# A minibinder against a carboxymuconolactone decarboxylase-like protein

Picture a helical surface with a small hydrophobic patch of valine and alanine, flanked by polar and charged side chains. That was the surface our 75-residue minibinder covered, using its second and third helices. It belongs to a carboxymuconolactone decarboxylase-like domain-containing protein from Gammaproteobacteria.

Here is the target: MNDDEKTRDYNKAVAAFAKRYLPYKQPLLKTIENFSPELADVVIRHGLYEIWEEMTPLLSYRDKEIATLAALITDNTVMKEITAHTENCLIQGMSKKEVLEILTVLTLYIGVPKIINVMDAVKQAFENYDQHIKNKG

And here is the starting binder: GARRRLIGSLFAQLRAIIAEAKSRPLTSAEKRRLQNQARQIFLDLMKNLDKVNAPDAEIDEAIRLFTEANDEIRK

Modelled complex:
């Protein structure tokens, strides 16, 4: 893929990202771009566009966020990503109660200690989301 | 206010990129420049639309214009 094709495909990824997460997640997109254009290509163009839009058209964004959150919580070590993808579930229209039901279901498969271990990351996402809503305008 | 004027200016800049892309063939360097410019304008536009709680239709129009700009530049 030449540089012109990558630039065009990256802008398609930014447009799809905007439909999905912006304006709430715009700081993350700029942060990754500024840190490493190569990492932005992998994360945003390939991950969040090719995989999330082109390769998985049958699942809704909400379905994909639930699957992602469950995988990250099961891994149980990536607290920043657990917080970020809990926020994404809320952005996709899930209520906080629905998020808590995801945690409840996962108790059957990963146990109470692991669910307790992620509680603060989930609470942080609820606080971040509430703060964003309050600070708009 | 000032934010609404900025939003109007950012929409106008995006439309100007579309017009420039339609006006003549572009070199590869010009295509990359315009695509990078369009992206930065679009990101600023989306941030400001969020700040004013813009209606979904206005957000959708910004996305549509950005998509149009990218398509025209590729031609």
């Amino acid at each position: 893929m030449n540089d012109d094709e990558k630039t065009r495909d990256y802008n398609k990824a930014v447009a799809a990202f905007a439909k999905r997460y912006l304006p709430y997640k715009q700081p993350l997109l700029k942060t990754i771009e500024n840190f490493s254009p190569e990492l932005a290509d992998v994360v945003i163009r390939h991950g969040l566009y090719e995989i999330w839009e082109e390769m998985t058209p049958l699942l809704s964004y909400r379905d994909k966020e639930i699957a992602t959150l469950a995988a990250l919580i099961t891994d149980n070590t990536v607290m920043k990503e657990i917080t970020a993808h809990t926020e994404n579930c809320l952005i996709q229209g899930m209520s906080k109660k629905e998020v808590l039901e995801i945690l409840t279901v996962l108790t059957l498969y990963i146990g109470v200690p692991k669910i307790i271990n992620v509680m603060d990351a989930v609470k942080q996402a609820f606080e971040n989301y509430d703060q964003h809503i309050k600070n708009k305008g | 206010g000032a934010r609404r004027r900025l939003i109007g200016s950012l929409f106008a800049q995006l439309r100007a990129i579309i017009a420039e892309a339609k006006s003549r063939p572009l070199t590869s360097a010009e295509k990359r420049r315009l695509q990078n410019q369009a992206r930065q304008i679009f990101l600023d536009l989306m941030k400001n639309l969020d700040k004013v709680n813009a209606p979904d239709a206005e957000i959708d129009e910004a996305i549509r214009l950005f998509t149009e700009a990218n398509d025209e530049i590729r031609k």

Every structure and binding outcome here was computed, not measured. Each candidate was made by editing the current lead, initially the starting binder.

## 1. F66Q

We began in helix 3, where the binder's Phe66 rested against target Asn11, Val14 and Ala15. The predicted effect of F66Q on affinity was strongly detrimental. No reliable pose emerged, but a polar amide was presumably a poor cover for this largely hydrophobic patch. We kept Phe66.

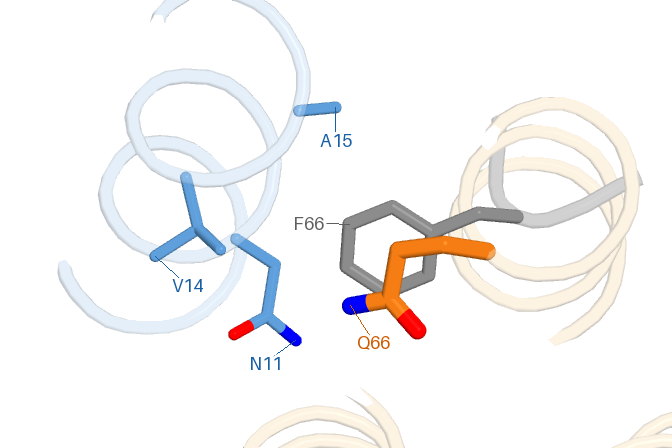
F66Q beside target Asn11, Val14 and Ala15, with the old side chain gray, the new one orange and target residues blue. Dashes in these pictures mark polar contacts in a single prediction; some don't hold up in repeat predictions, and the text doesn't count them.

## 2. I63Y

One turn away, binder Ile63 touched target Ala18 and Lys19. Once I63Y was in the sequence, predicted affinity was lower. The tyrosine met target Ala15 and Lys19, hydrogen-bonding to the latter's backbone, but binder Phe42 and Phe66 both lost target Val14. The larger ring probably disturbed its neighbors' packing, and Ile63 stayed.

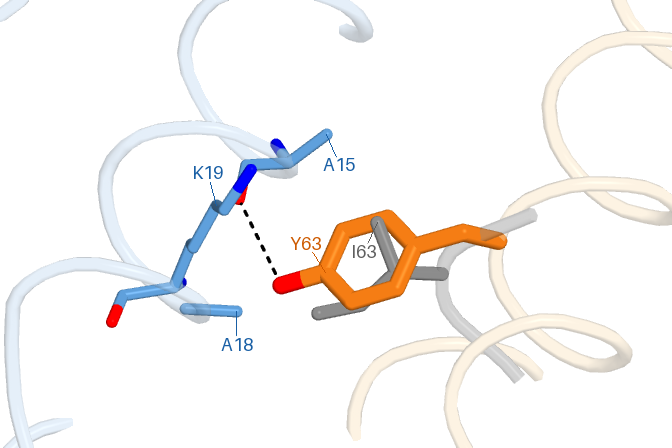
I63Y beside target Ala15, Ala18 and Lys19.

## 3. Q35R, D50W and I63Y

Binder Gln35 lay against target Thr7 and Arg8, with a backbone hydrogen bond to Asn11, while binder Asp50 touched target Pro23 and paired with Lys136. Q35R and D50W, placed in the current lead alongside I63Y, shifted modelled binding unfavorably. Without a trustworthy pose, the contacts offered no explanation. None was kept.

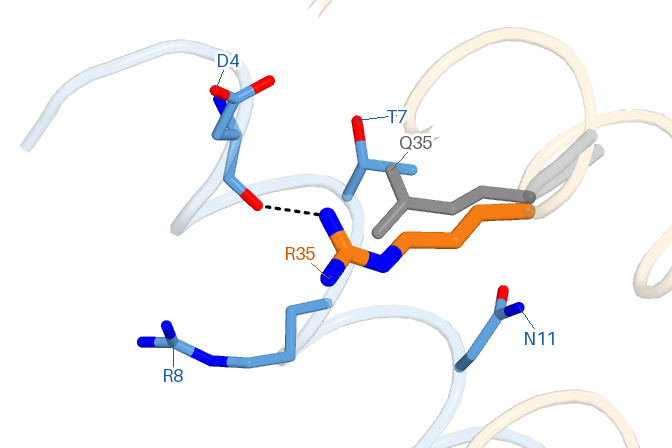
Q35R beside target Asp4, Thr7, Arg8 and Asn11.

## 4. Q35Y

Next came a single edit, Q35Y, to that same glutamine over target Thr7 and Arg8. The predicted outcome for binding was an improvement. Tyrosine preserved those contacts and the backbone hydrogen bond, and added packing against target Asn11. Farther along, binder Met46 and Ile59 reached target Pro23, suggesting a closer overall fit. This became the current lead.

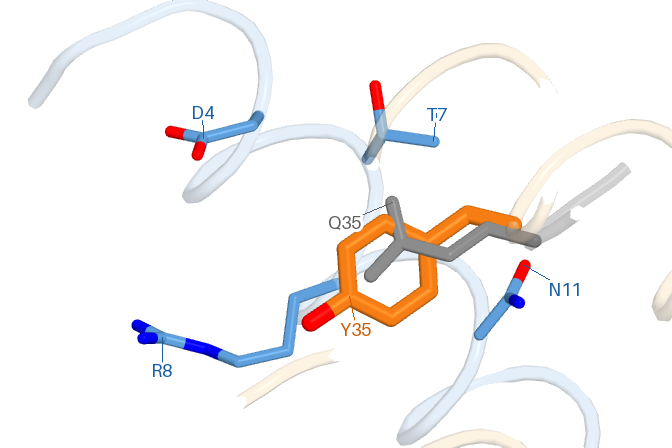
Q35Y beside target Asp4, Thr7, Arg8 and Asn11.

## 5. R74F

Binder Arg74 leaned on target Arg8, close to the positive charges of both that residue and Lys12. With R74F engineered in, the target was expected to find the binder a looser partner. The ring covered target Asp4, Thr7 and Arg8, but the pose moved, and binder Ser28 and Arg32 lost contacts with target Asp4. Those losses may have outweighed any relief from repulsion. The current lead stood.

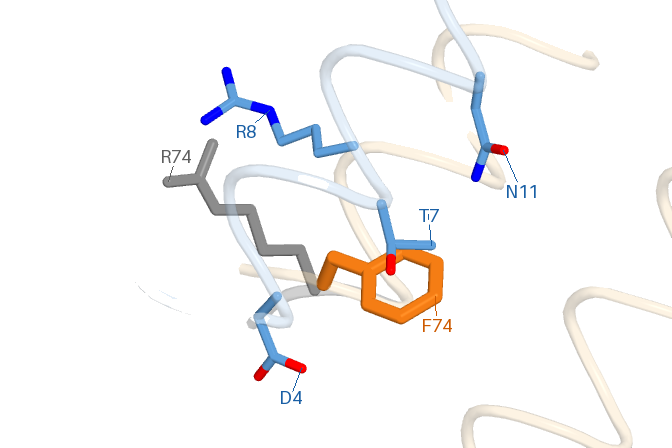
R74F beside target Asp4, Thr7, Arg8 and Asn11, with the old binder laid onto the new pose.

## 6. Y35T, D56N and N70M

Binder Tyr35 and Asn70 both engaged target Asn11, and binder Asp56 formed a salt bridge with target Lys136. The computed effect of Y35T, D56N and N70M on affinity was detrimental. In a shifted pose, Thr35 and Asn56 made no lasting contact, and Met70 touched target Asn11 without a hydrogen bond. Any of these losses could have mattered, and we dropped the set.

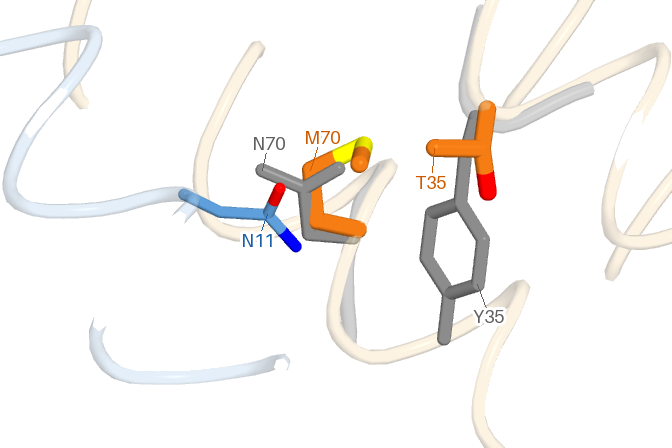
Y35T and N70M beside target Asn11, with the old binder laid onto the new pose.

## 7. F42S

In helix 2, binder Phe42 covered target Val14 and Ala18. Once F42S was in place, predicted affinity was far lower. Serine had no stable hold on the target, probably being too short and polar for this patch. We kept Phe42.

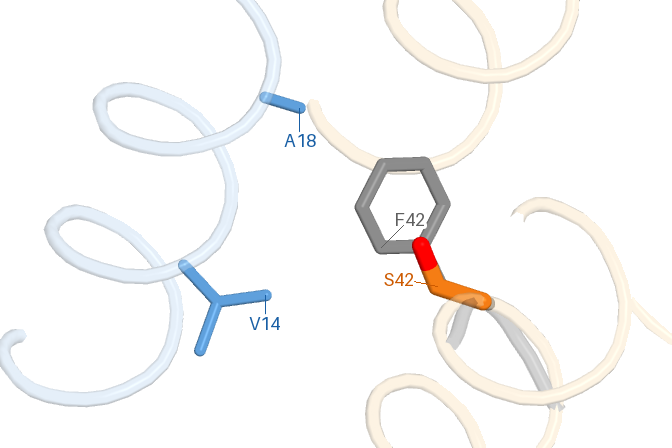
F42S beside target Val14 and Ala18.

## 8. K31N

At the rim, binder Lys31 only grazed target Asp4. K31N, placed in the current lead, shifted predicted binding favorably. The asparagine settled against target Asp4, while binder Arg74 stopped packing against target Arg8 and formed salt bridges with Asp4 and Glu5 there. The benefit may therefore have been partly indirect. We carried K31N forward with Q35Y.

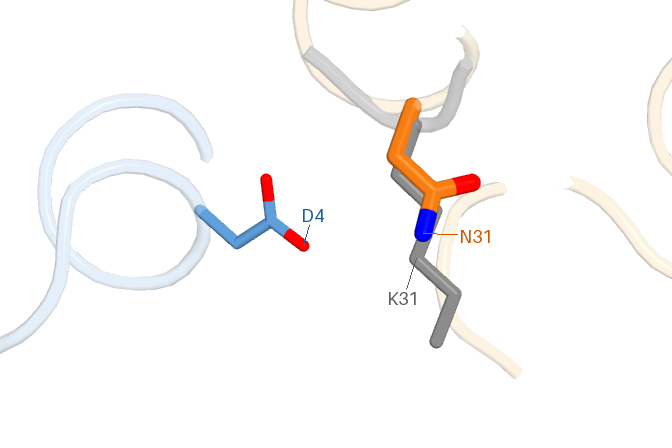
K31N beside target Asp4.

## 9. Y35A, D56Q and R74F

Now binder Tyr35 covered target Thr7, Arg8 and Asn11, binder Asp56 paired with target Lys136, and binder Arg74 had its new salt bridges. Three edits were made: Y35A, D56Q and R74F. The modelled outcome was an improvement, making this the current lead.

Ala35 kept the backbone hydrogen bond to target Asn11, Gln56 only brushed target Lys136, and Phe74 lay across target Asp4, Thr7 and Arg8. Binder Asn70 also gained a hydrogen bond to the backbone of target Arg8. Recall that R74F alone had fared worse. Perhaps the smaller residue at binder position 35 made room for the ring, but positions 31 and 56 also differed, so no single edit could take the credit.

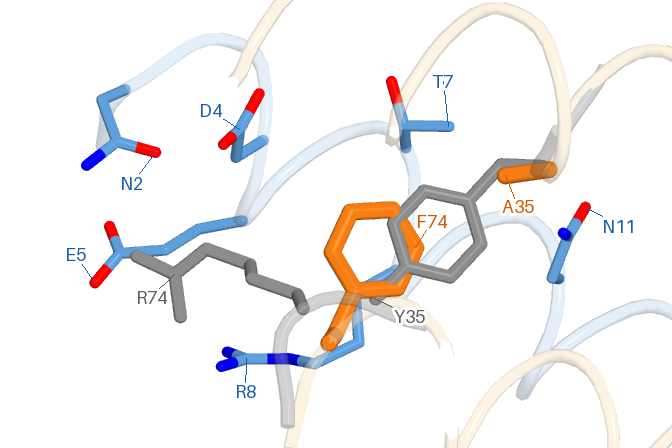
R74F and Y35A beside target Asn2, Asp4, Glu5, Thr7, Arg8 and Asn11.

## 10. Q56Y, F66A and F74Y

Binder Gln56 skimmed target Lys136, while binder Phe66 and Phe74 covered the target around Val14 and Thr7, respectively. With Q56Y, F66A and F74Y built in, the binder was predicted to be a far looser partner. Tyr56 reached target His132, Ile133 and Lys136, and binder Tyr74 preserved the old contacts, but Ala66 lost touch with the target. The missing central ring was the likeliest cause, though not isolated here. The current lead stood.

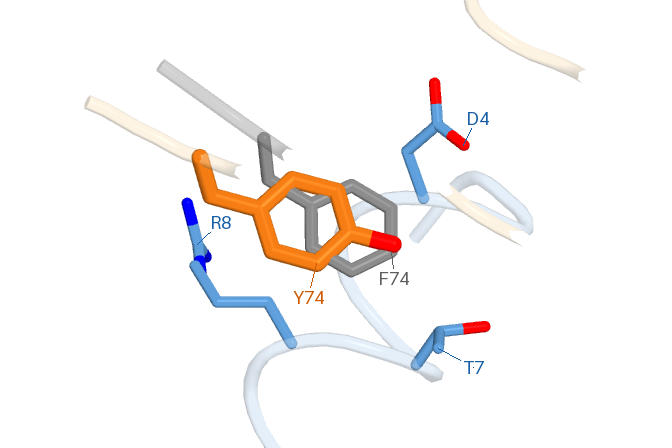
F74Y beside target Asp4, Thr7 and Arg8.

## 11. I63D

We returned to binder Ile63, against target Ala18 and Lys19. The expected effect of I63D on affinity was detrimental. Aspartate formed a salt bridge with target Lys19 but gave up the packing. An exposed charge pair apparently could not replace a snug hydrophobic fit, and Ile63 stayed.

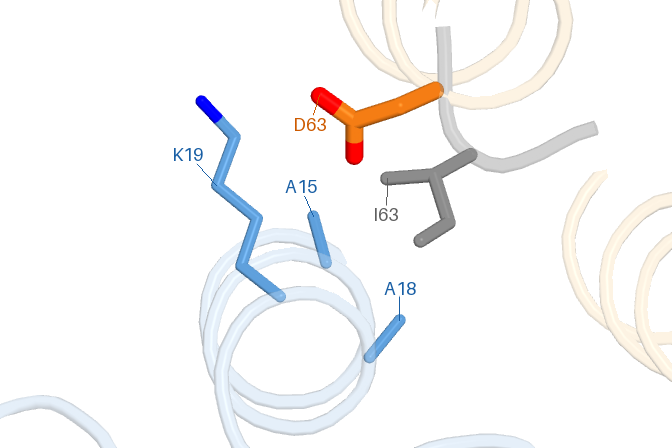
I63D beside target Ala15, Ala18 and Lys19.

## 12. I59D, F66W and F74N

Along helix 3, binder Ile59, Phe66 and Phe74 met the target around Pro23, Val14 and Thr7, respectively. Once I59D, F66W and F74N were in the sequence, computed affinity was far lower. No dependable pose remained. Two polar replacements and a bulkier ring could each have contributed, and none was kept.

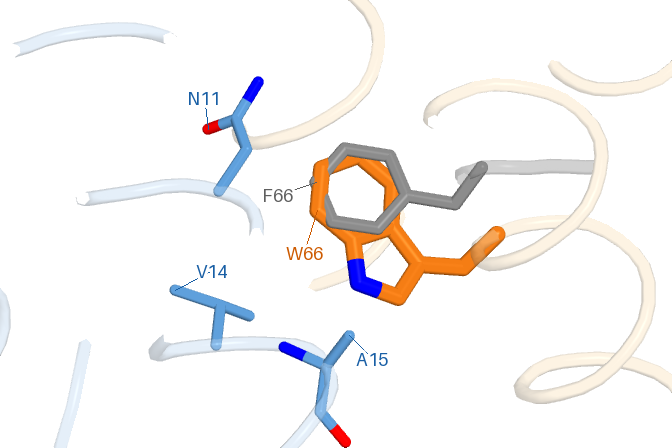
F66W beside target Asn11, Val14 and Ala15.

## 13. N70G

Binder Asn70 hydrogen-bonded to target Asn11 and the backbone of target Arg8. N70G, placed in the current lead, shifted predicted binding unfavorably. Both bonds vanished, which likely explained the decline, although glycine may also have loosened the helix. We kept Asn70.

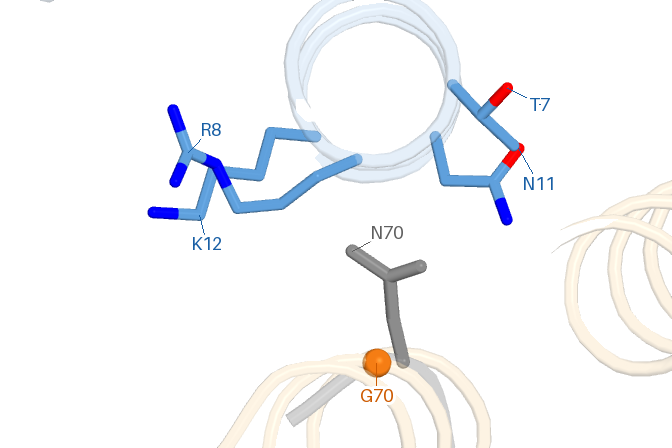
N70G beside target Thr7, Arg8, Asn11 and Lys12.

## 14. F42W, N70G and F74H

This candidate combined F42W, N70G and F74H, at positions touching the target around Val14, Asn11 and Thr7, respectively. The predicted outcome was a steep decline. Trp42 still covered target Val14 and Ala18, but binder Gly70 made no lasting contact and His74 kept only target Arg8. The drop exceeded that of N70G alone, suggesting that one or both ring swaps added a cost. We discarded all three.

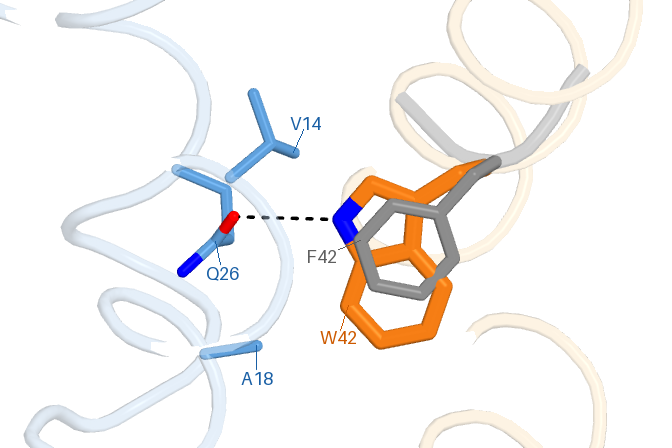
F42W beside target Val14, Ala18 and Gln26.

## 15. A35S, M46T and F74E

Binder Ala35 had its backbone bond to target Asn11, binder Met46 touched target Pro23 and Gln26, and binder Phe74 spanned target Asp4, Thr7 and Arg8. Given A35S, M46T and F74E, the target was expected to find the binder a much looser partner. Ser35 kept the bond, Thr46 moved to target Leu22, and Glu74 touched target Arg8 and paired with Lys12. Lost packing probably outweighed that salt bridge. The current lead stood.

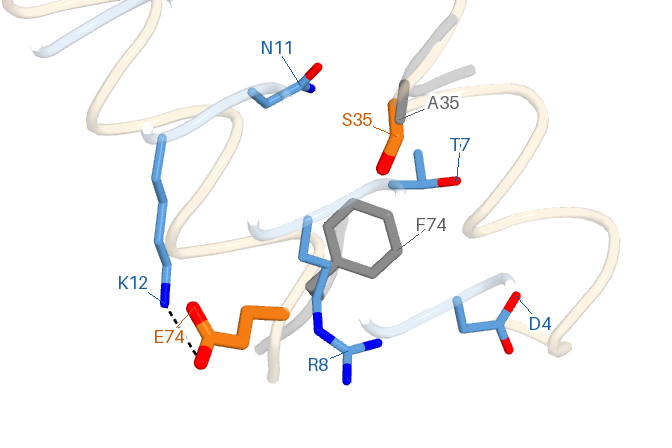
F74E and A35S beside target Asp4, Thr7, Arg8, Asn11 and Lys12.

## 16. F66M

Binder Phe66 still lay on target Asn11, Val14 and Ala15. The predicted effect of F66M on affinity was detrimental. Methionine touched only target Asn11. It cost less than glutamine had in an earlier background, suggesting that hydrophobicity helped but the ring's shape mattered too. Phe66 stayed.

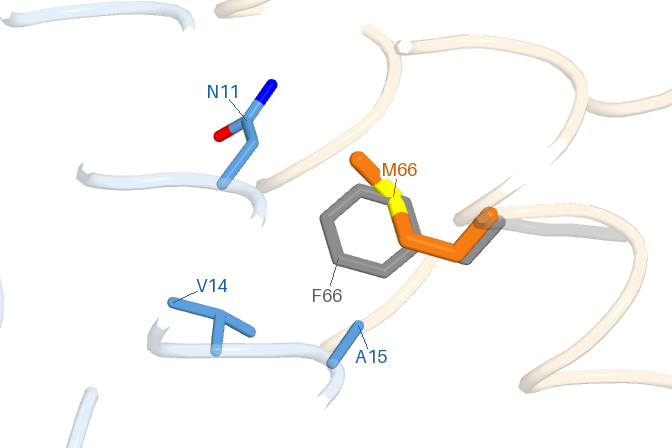
F66M beside target Asn11, Val14 and Ala15.

## What this target wants

The overall best was candidate 9, predicted to bind far better than the start, from which it differed by K31N, Q35A, D56Q and R74F.

Here is its sequence: GARRRLIGSLFAQLRAIIAEAKSRPLTSAENRRLANQARQIFLDLMKNLDKVNAPQAEIDEAIRLFTEANDEIFK

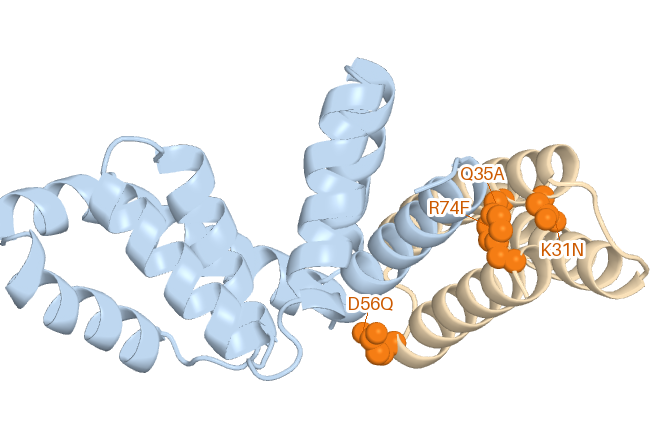
The whole final complex, with the target pale blue, the binder pale orange and side chains that differ from the start as orange spheres.

So what did the predictions favor? At the center, they favored phenylalanines at binder positions 42 and 66 and isoleucine at 63, together covering target Val14, Ala15 and Ala18. Beside that patch, they favored hydrogen bonding from binder Asn70 to target Asn11 and the Arg8 backbone. Binder Arg32 and Arg39 supplied salt bridges to target Asp4 and Glu33, though neither was varied.

At the rim, the predictions favored asparagine at binder position 31, while positions 35 and 74 seemed to depend on context. Tyr35 did well with Arg74, and Phe74 did well in the company of Asn31, Ala35 and Gln56.

They argued against small or polar replacements for the central rings, tyrosine or aspartate at binder position 63, and glycine at 70. Above all, they disfavored giving up fitted hydrophobic packing for a new hydrogen bond or salt bridge.